Scientist: The target is a DUF3572 family protein from Devosiaceae, possibly a single domain of it, and the binder is a 79-residue minibinder.

Target sequence: MRRPMRVKLSLMCERNETLVLADAGIDYLASDPGELSLFLGATGYDVQGFRDALGSEELARAVLDYFASNEPVLLAMCANRGISVARFMGCWHANNRTM

Starting binder: NVLKEMKRILEEALKEMNPEQLKELKAKLKAAIRRYKSAYIKESAGMGPEEKKELAKELMERLFIKLFIAALKIARKNQ

A model of the two together, with the target as the first chain:
């Protein structure tokens, strides 16, 4: 029976993947003040809240939601960071299915 | 206004850094400054003095935002 190992690996990949993609998204937002400011306004984080949440799964999900809800920004980030749109959206969909 | 808050929070993060964290931040800053200088030289070709000043201001703001994010990530590593 191999189900326990598959479940464990799946959970690690999904959580780890969310954090990896969110980190790439944050690096894109750091490209200039306008991008980061738009993110903060859209998500309701102030700068202190953003600092406090950095590295958390909660912030990572908020970053993915931001890009998933804004296709032009998503496409730009994916092109800039070398991430396939399918990979990003697959992770976002997986997060929303398990919740 | 967002930039002012970022400056304040960056100062707080710097106060909390240990020598190893400061060394890592300094290395990232040196790399970012090198990229800034290269971009300035390339983009300023043919510009007048006022255009050069505006370009320098824009590039410094971009450098600051990258430094801000780098600092927050470095400070978080020891949490």
């Amino acid at each position: 029976m191999r189900r326990p190992m598959r479940v464990k690996l799946s959970l690690m990949c999904e959580r780890n993947e969310t954090l990896v993609l969110a980190d790439a998204g944050i690096d894109y937002l750091a490209s200039d003040p306008g991008e980061l400011s738009l993110f903060l306004g859209a998500t309701g984080y102030d700068v202190q809240g953003f600092r406090d949440a950095l590295g958390s799964e909660e912030l990572a999900r908020a970053v993915l939601d931001y890009f998933a809800s804004n296709e032009p920004v998503l496409l730009a980030m994916c092109a800039n960071r070398g991430i396939s749109v399918a990979r990003f959206m697959g992770c976002w969909h997986a997060n929303n299915r398990t919740m | 206004n967002v930039l002012k808050e970022m400056k304040r929070i960056l100062e707080e993060a710097l106060k909390e850094m240990n020598p190893e964290q400061l060394k890592e931040l300094k290395a990232k800053l040196k790399a970012a400054i090198r990229r800034y200088k290269s971009a300035y030289i390339k983009e300023s070709a043919g510009m007048g003095p006022e255009e050069k000043k505006e370009l320098a201001k824009e590039l410094m703001e971009r450098l600051f935002i990258k430094l801000f994010i780098a600092a927050l990530k470095i400070a978080r590593k020891n949490q």

What does the site look like?

Colleague: It is mostly helical. The target offers nonpolar surface at I26, A30, P33, L36, L40, V47, F50 and the loop residue L54, with acidic D23 and D27 and basic R51 alongside. The binder meets it with helices 1 and 3. All structures and binding outcomes here are computed, not measured.

Scientist: The starting design is the current lead. Are the binder edits E5K and E16M predicted to be good or bad for binding?

Colleague: Very bad. In the current lead, E5 rests against the target's V47 and E16 forms a salt bridge with its R51. The mutant has no reliable pose. Methionine cannot pair with arginine, which may matter, but the charge reversal at position 5 could also contribute.

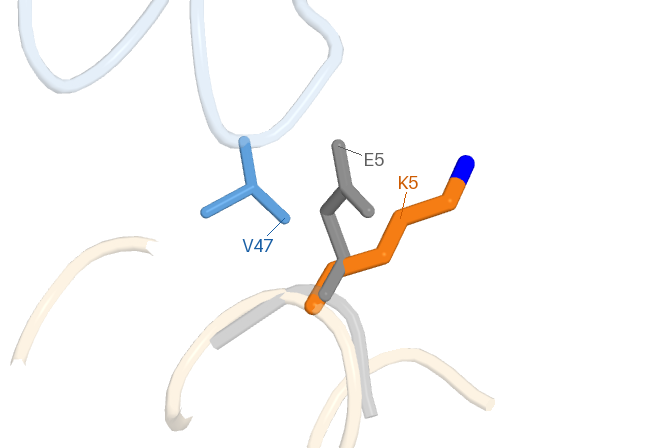
E5K near the target's V47, with the old side chain gray, the new one orange and target residues blue. Only one of the repeated predictions is pictured each time, with dashes for its possible hydrogen bonds; the text counts only contacts that most of the models share.

Scientist: Is a mutant with E12Q, E16D, I69V and L72R tolerated without loss of affinity?

Colleague: No, predicted affinity falls sharply, and the placement is uncertain. Both glutamates pair with the target's R51; one loses its charge and the other some reach. The binder's I69 lies against the target's I26, A30 and F50, and its L72 against F50, R51 and L54. Shrinking one and charging the other plausibly spoils that packing.

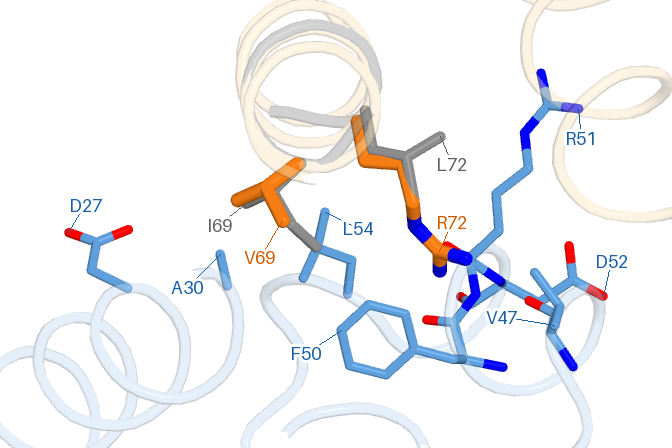
L72R and I69V laid onto the earlier design's pose, near the target's A30, F50, R51 and L54.

Scientist: What is the expected outcome of E12Y, E16S and L72F relative to the current lead?

Colleague: Binding is likely impaired. Both salt bridges to the target's R51 vanish, and F72 touches R51 but no longer F50 or L54. The binder's F68 picks up R51 and its R76 hydrogen-bonds to the D52 backbone, but M6 and F68 leave the target's V47, and K73 loses D27. The ring may fit poorly, though the lost charges could also explain it.

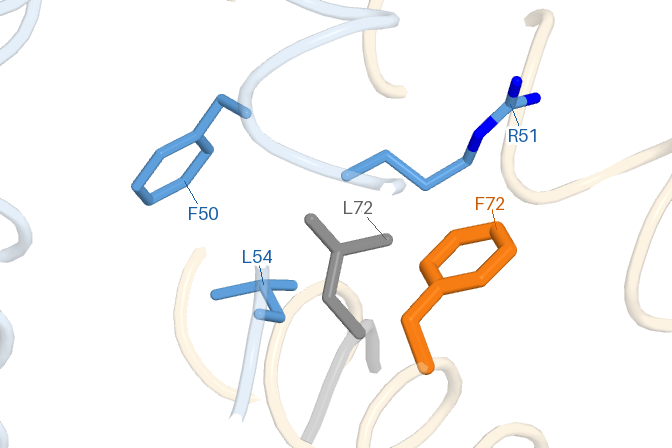
L72F beside the target's F50, R51 and L54.

Scientist: M6Q with R62I: good or bad?

Colleague: Predicted to be very bad, with no dependable pose. The binder's M6 nestles against the target's L36 and V47, while R62 only grazes S31 and D32. A polar amide on that greasy patch is my suspect, but neither edit appears alone.

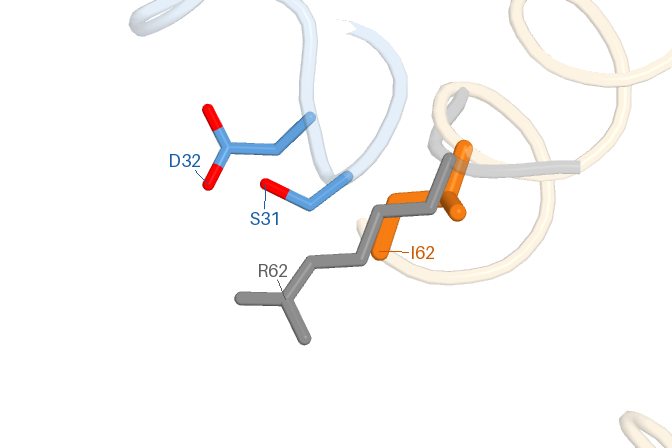
R62I laid onto the earlier design's pose, near the target's S31 and D32.

Scientist: Does affinity survive E12K and K66F?

Colleague: No, the modelled loss is large and the docking unresolved. A lysine replaces one acidic partner of the target's R51, and might repel it. The binder's K66 only brushes the target's A30 and S31, so the old contacts say little about a ring there.

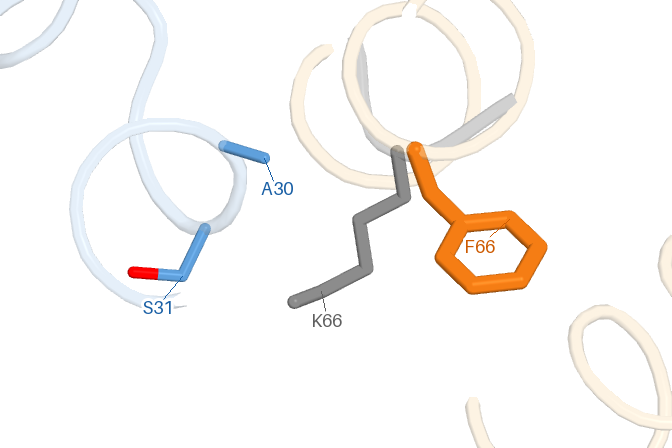
K66F near the target's A30 and S31.

Scientist: What should I expect from I9W, K66V and L72I?

Colleague: Likely much weaker binding than the current lead, again without a trustworthy pose. The binder's I9 sits among the target's V47, Q48 and R51, where tryptophan may be too bulky. The other edits shorten a side chain near the target's S31 and reshape one against F50 and L54, so the cause stays open.

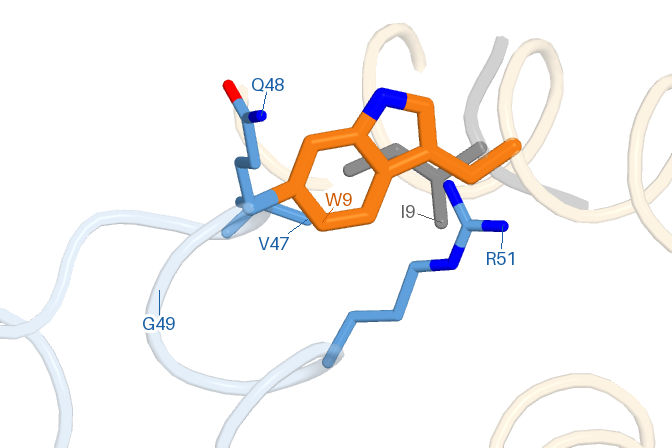
I9W beside the target's V47, Q48 and R51.

Scientist: Are E16Q and F68L good or bad for binding?

Colleague: Very bad, by the prediction, and no convincing complex emerges. Glutamine keeps glutamate's size but lacks the charge that pairs with the target's R51. Leucine offers less surface than the ring that lies on the target's V47. Either conservative-looking edit could be costly.

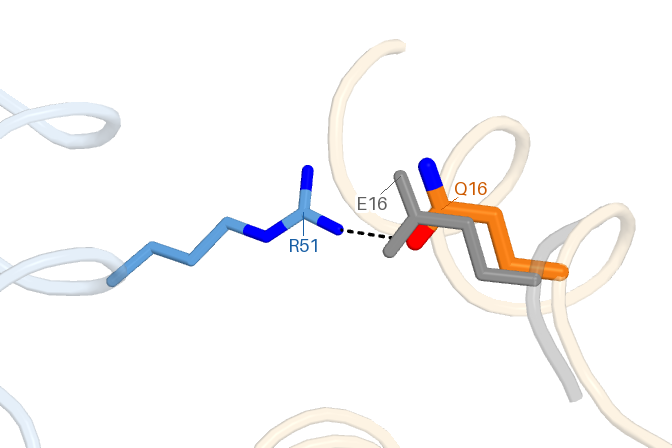
E16Q near the target's R51.

Scientist: Are V2M and K73R tolerated?

Colleague: Yes, and predicted affinity even improves. V2 only skims the target's S37, L40 and V47, whereas the longer M2 settles onto P33, L36, S37 and L40. R73 keeps lysine's salt bridges to the target's D23 and D27 and adds a hydrogen bond to the D23 backbone. Both plausibly help, although the binder's I69 loses the target's A30. This mutant becomes the current lead.

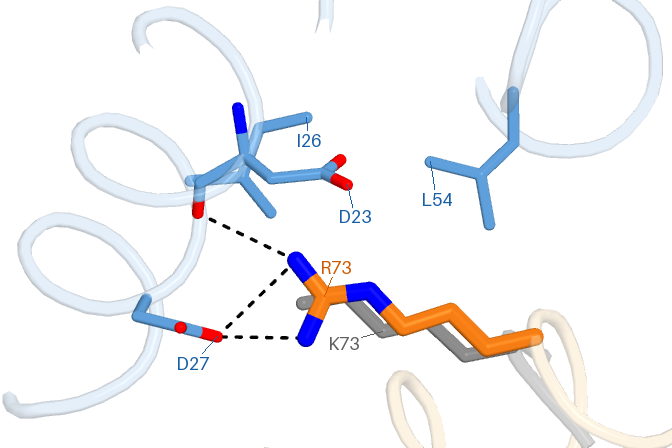
K73R beside the target's D23, I26, D27 and L54.

Scientist: How are E58N and R76K expected to compare with it?

Colleague: Binding is likely improved, and both edits are kept. Position 58 has no persistent target contact either way. R76 leans on the target's L54 and hydrogen-bonds to the backbone of R51, D52 and L54; K76 does the same except for D52. These contacts don't explain the gain.

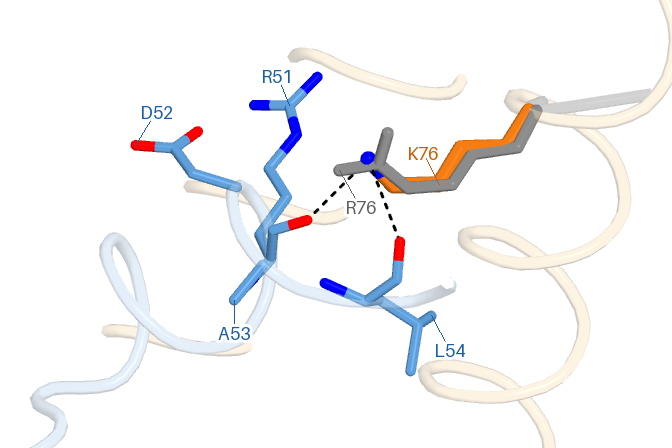
R76K beside the target's R51, D52, A53 and L54.

Scientist: E12K with K66R: good or bad?

Colleague: Bad, as modelled. K12 gives up the salt bridge to the target's R51 and finds no replacement. K66, which now rests on the target's S31, becomes an arginine that just grazes A30. The drop is milder than with E12K and K66F, but the current lead has changed too.

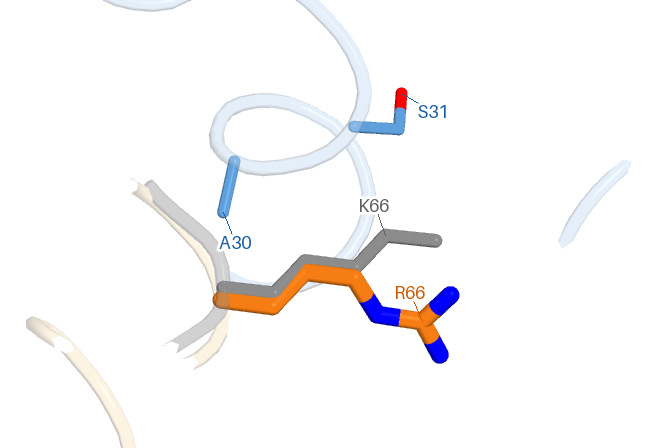
K66R near the target's A30 and S31.

Scientist: Can the binder take E5P and E61F without losing affinity?

Colleague: No, predicted affinity drops. P5 still touches the target's V47, and F61 packs against P33, which the glutamate hardly reaches. However, the binder's M2 loses the target's L40. Proline lacks a backbone amide hydrogen and may disturb the start of helix 1.

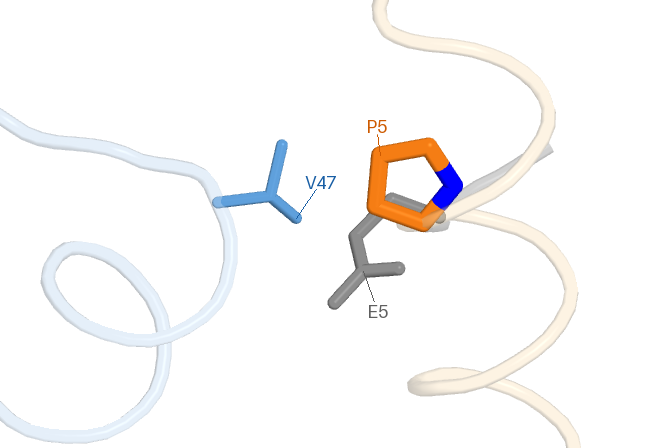
E5P beside the target's V47.

Scientist: What is the outlook for M2I, E12D and R73H?

Colleague: Binding is likely far weaker, with no reliable pose. Each edit shortens a side chain that reaches the target: M2 to the patch from P33 to L40, E12 to R51, and R73 to D23 and D27. Histidine is also mostly uncharged. Lost reach and charge are reasonable explanations, but I can't apportion them.

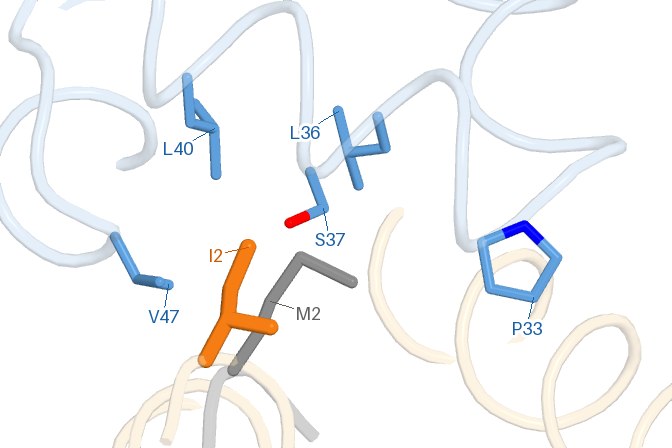
M2I near the target's P33, L36, S37 and L40.

Scientist: Are E12K, A13V, E16K and R73G good or bad together?

Colleague: Predicted to be very bad. Neither lysine holds onto the target, so both salt bridges to R51 go. Glycine abandons the target's D23 and D27, while V13, like the alanine, only brushes R51. Losing the charge pairs on both helices probably explains it.

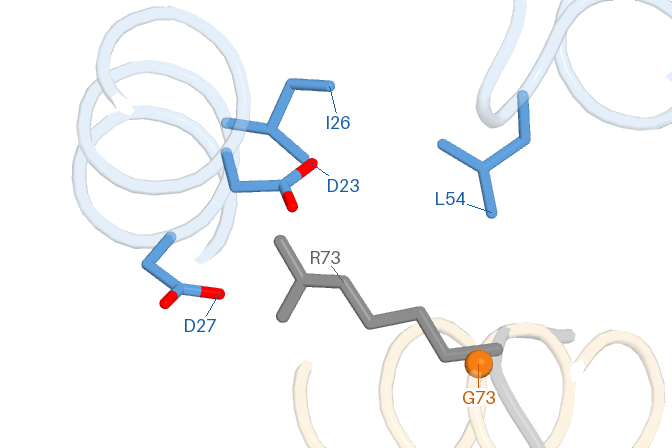
R73G near the target's D23, I26, D27 and L54.

Scientist: Are I9V, I33V, R62Q and A75L tolerated?

Colleague: Yes, and computed affinity rises. V9 keeps the target's V47 and R51 but lets go of Q48. Q62 settles on the target's S31, which arginine only skims, L75 newly grazes R51, and the binder's position 33 stays off the interface. The binder's I65 gains the target's L36 and its F68 gains F50, while E12 loses its salt bridge. Better nonpolar packing may outweigh that loss. All four edits pass into the current lead.

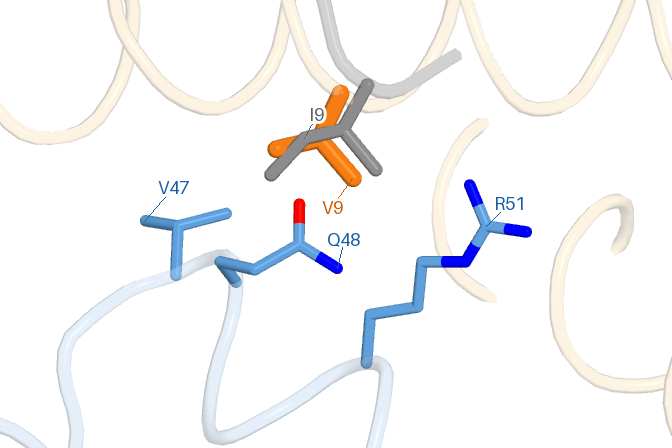
I9V beside the target's V47, Q48 and R51.

Scientist: What is expected of A32L, Y36M and L72V?

Colleague: Likely improved binding, so this mutant takes over as the current lead. The binder's positions 32 and 36, in helix 2, make no lasting target contact before or after. V72 keeps leucine's contacts with the target's R51 and L54. The binder's K66 gains A30 and S31 on the target, while M6 loses L36. Helix 3 may seat a little differently, but no single edit can take the credit.

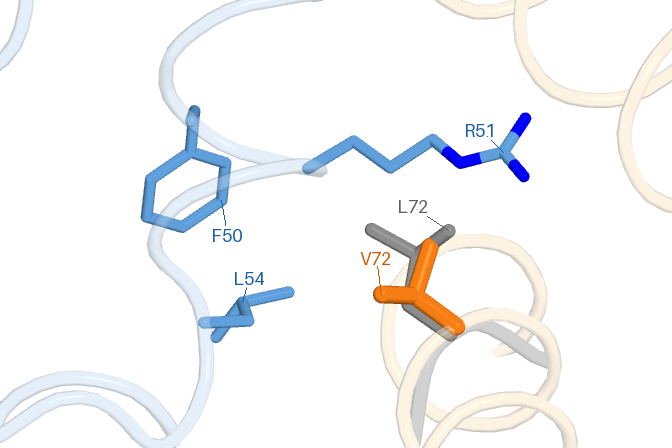
L72V beside the target's F50, R51 and L54.

Scientist: L25F and F64L: good or bad?

Colleague: Neither, in the prediction. Neither binder position touches the target consistently, before or after. The binder's M6 gains the target's F50 and its F68 gains R51, without a clear benefit, so the current lead stays.

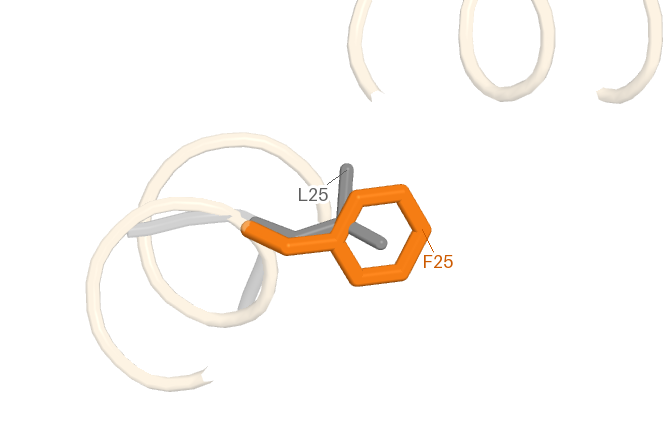
L25F in the binder, with no target residue close enough to be drawn.

Scientist: Which design comes out best overall?

Colleague: The one carrying V2M, I9V, A32L, I33V, Y36M, E58N, R62Q, L72V, K73R, A75L and R76K. Its modelled interface is confident, and its predicted binding is far better than the start's.

Final binder: NMLKEMKRVLEEALKEMNPEQLKELKAKLKALVRRMKSAYIKESAGMGPEEKKELAKNLMEQLFIKLFIAAVRILKKNQ

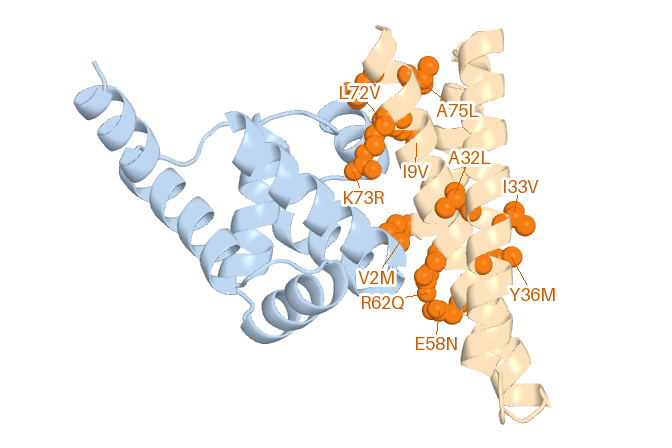
The whole final complex, with the target pale blue, the binder pale orange and side chains that differ from the start as orange spheres.

Scientist: So what does this target want from a binder?

Colleague: The predictions favor a nonpolar center with matched charges around it, bearing in mind that every mutant combines edits. On helix 1, they favor a long, flexible M2 across the target's P33, L36, S37 and L40, with M6 and a compact V9 on V47. On helix 3, I65 covers the target's A30, P33 and L36, aromatic F68 covers V47 and F50, I69 meets I26, and a small V72 meets R51 and L54.

Around that center, they favor an acidic E16 for the target's R51, a long, basic R73 for D23 and D27, Q62 and K66 hydrogen-bonding to S31, and K76 bonding to the backbone of R51 and D52. Every mutant that changes E12 fares worse, yet its salt bridge is absent from the best design.

They disfavor mutants that put lysine opposite the target's R51, replace E16, lose the charge at 73, make position 6 polar, or place proline at 5 or large rings at 9 or 72. Size alone is no guide at 72, since arginine and isoleucine also appear in poorer mutants there, while valine is part of a predicted gain.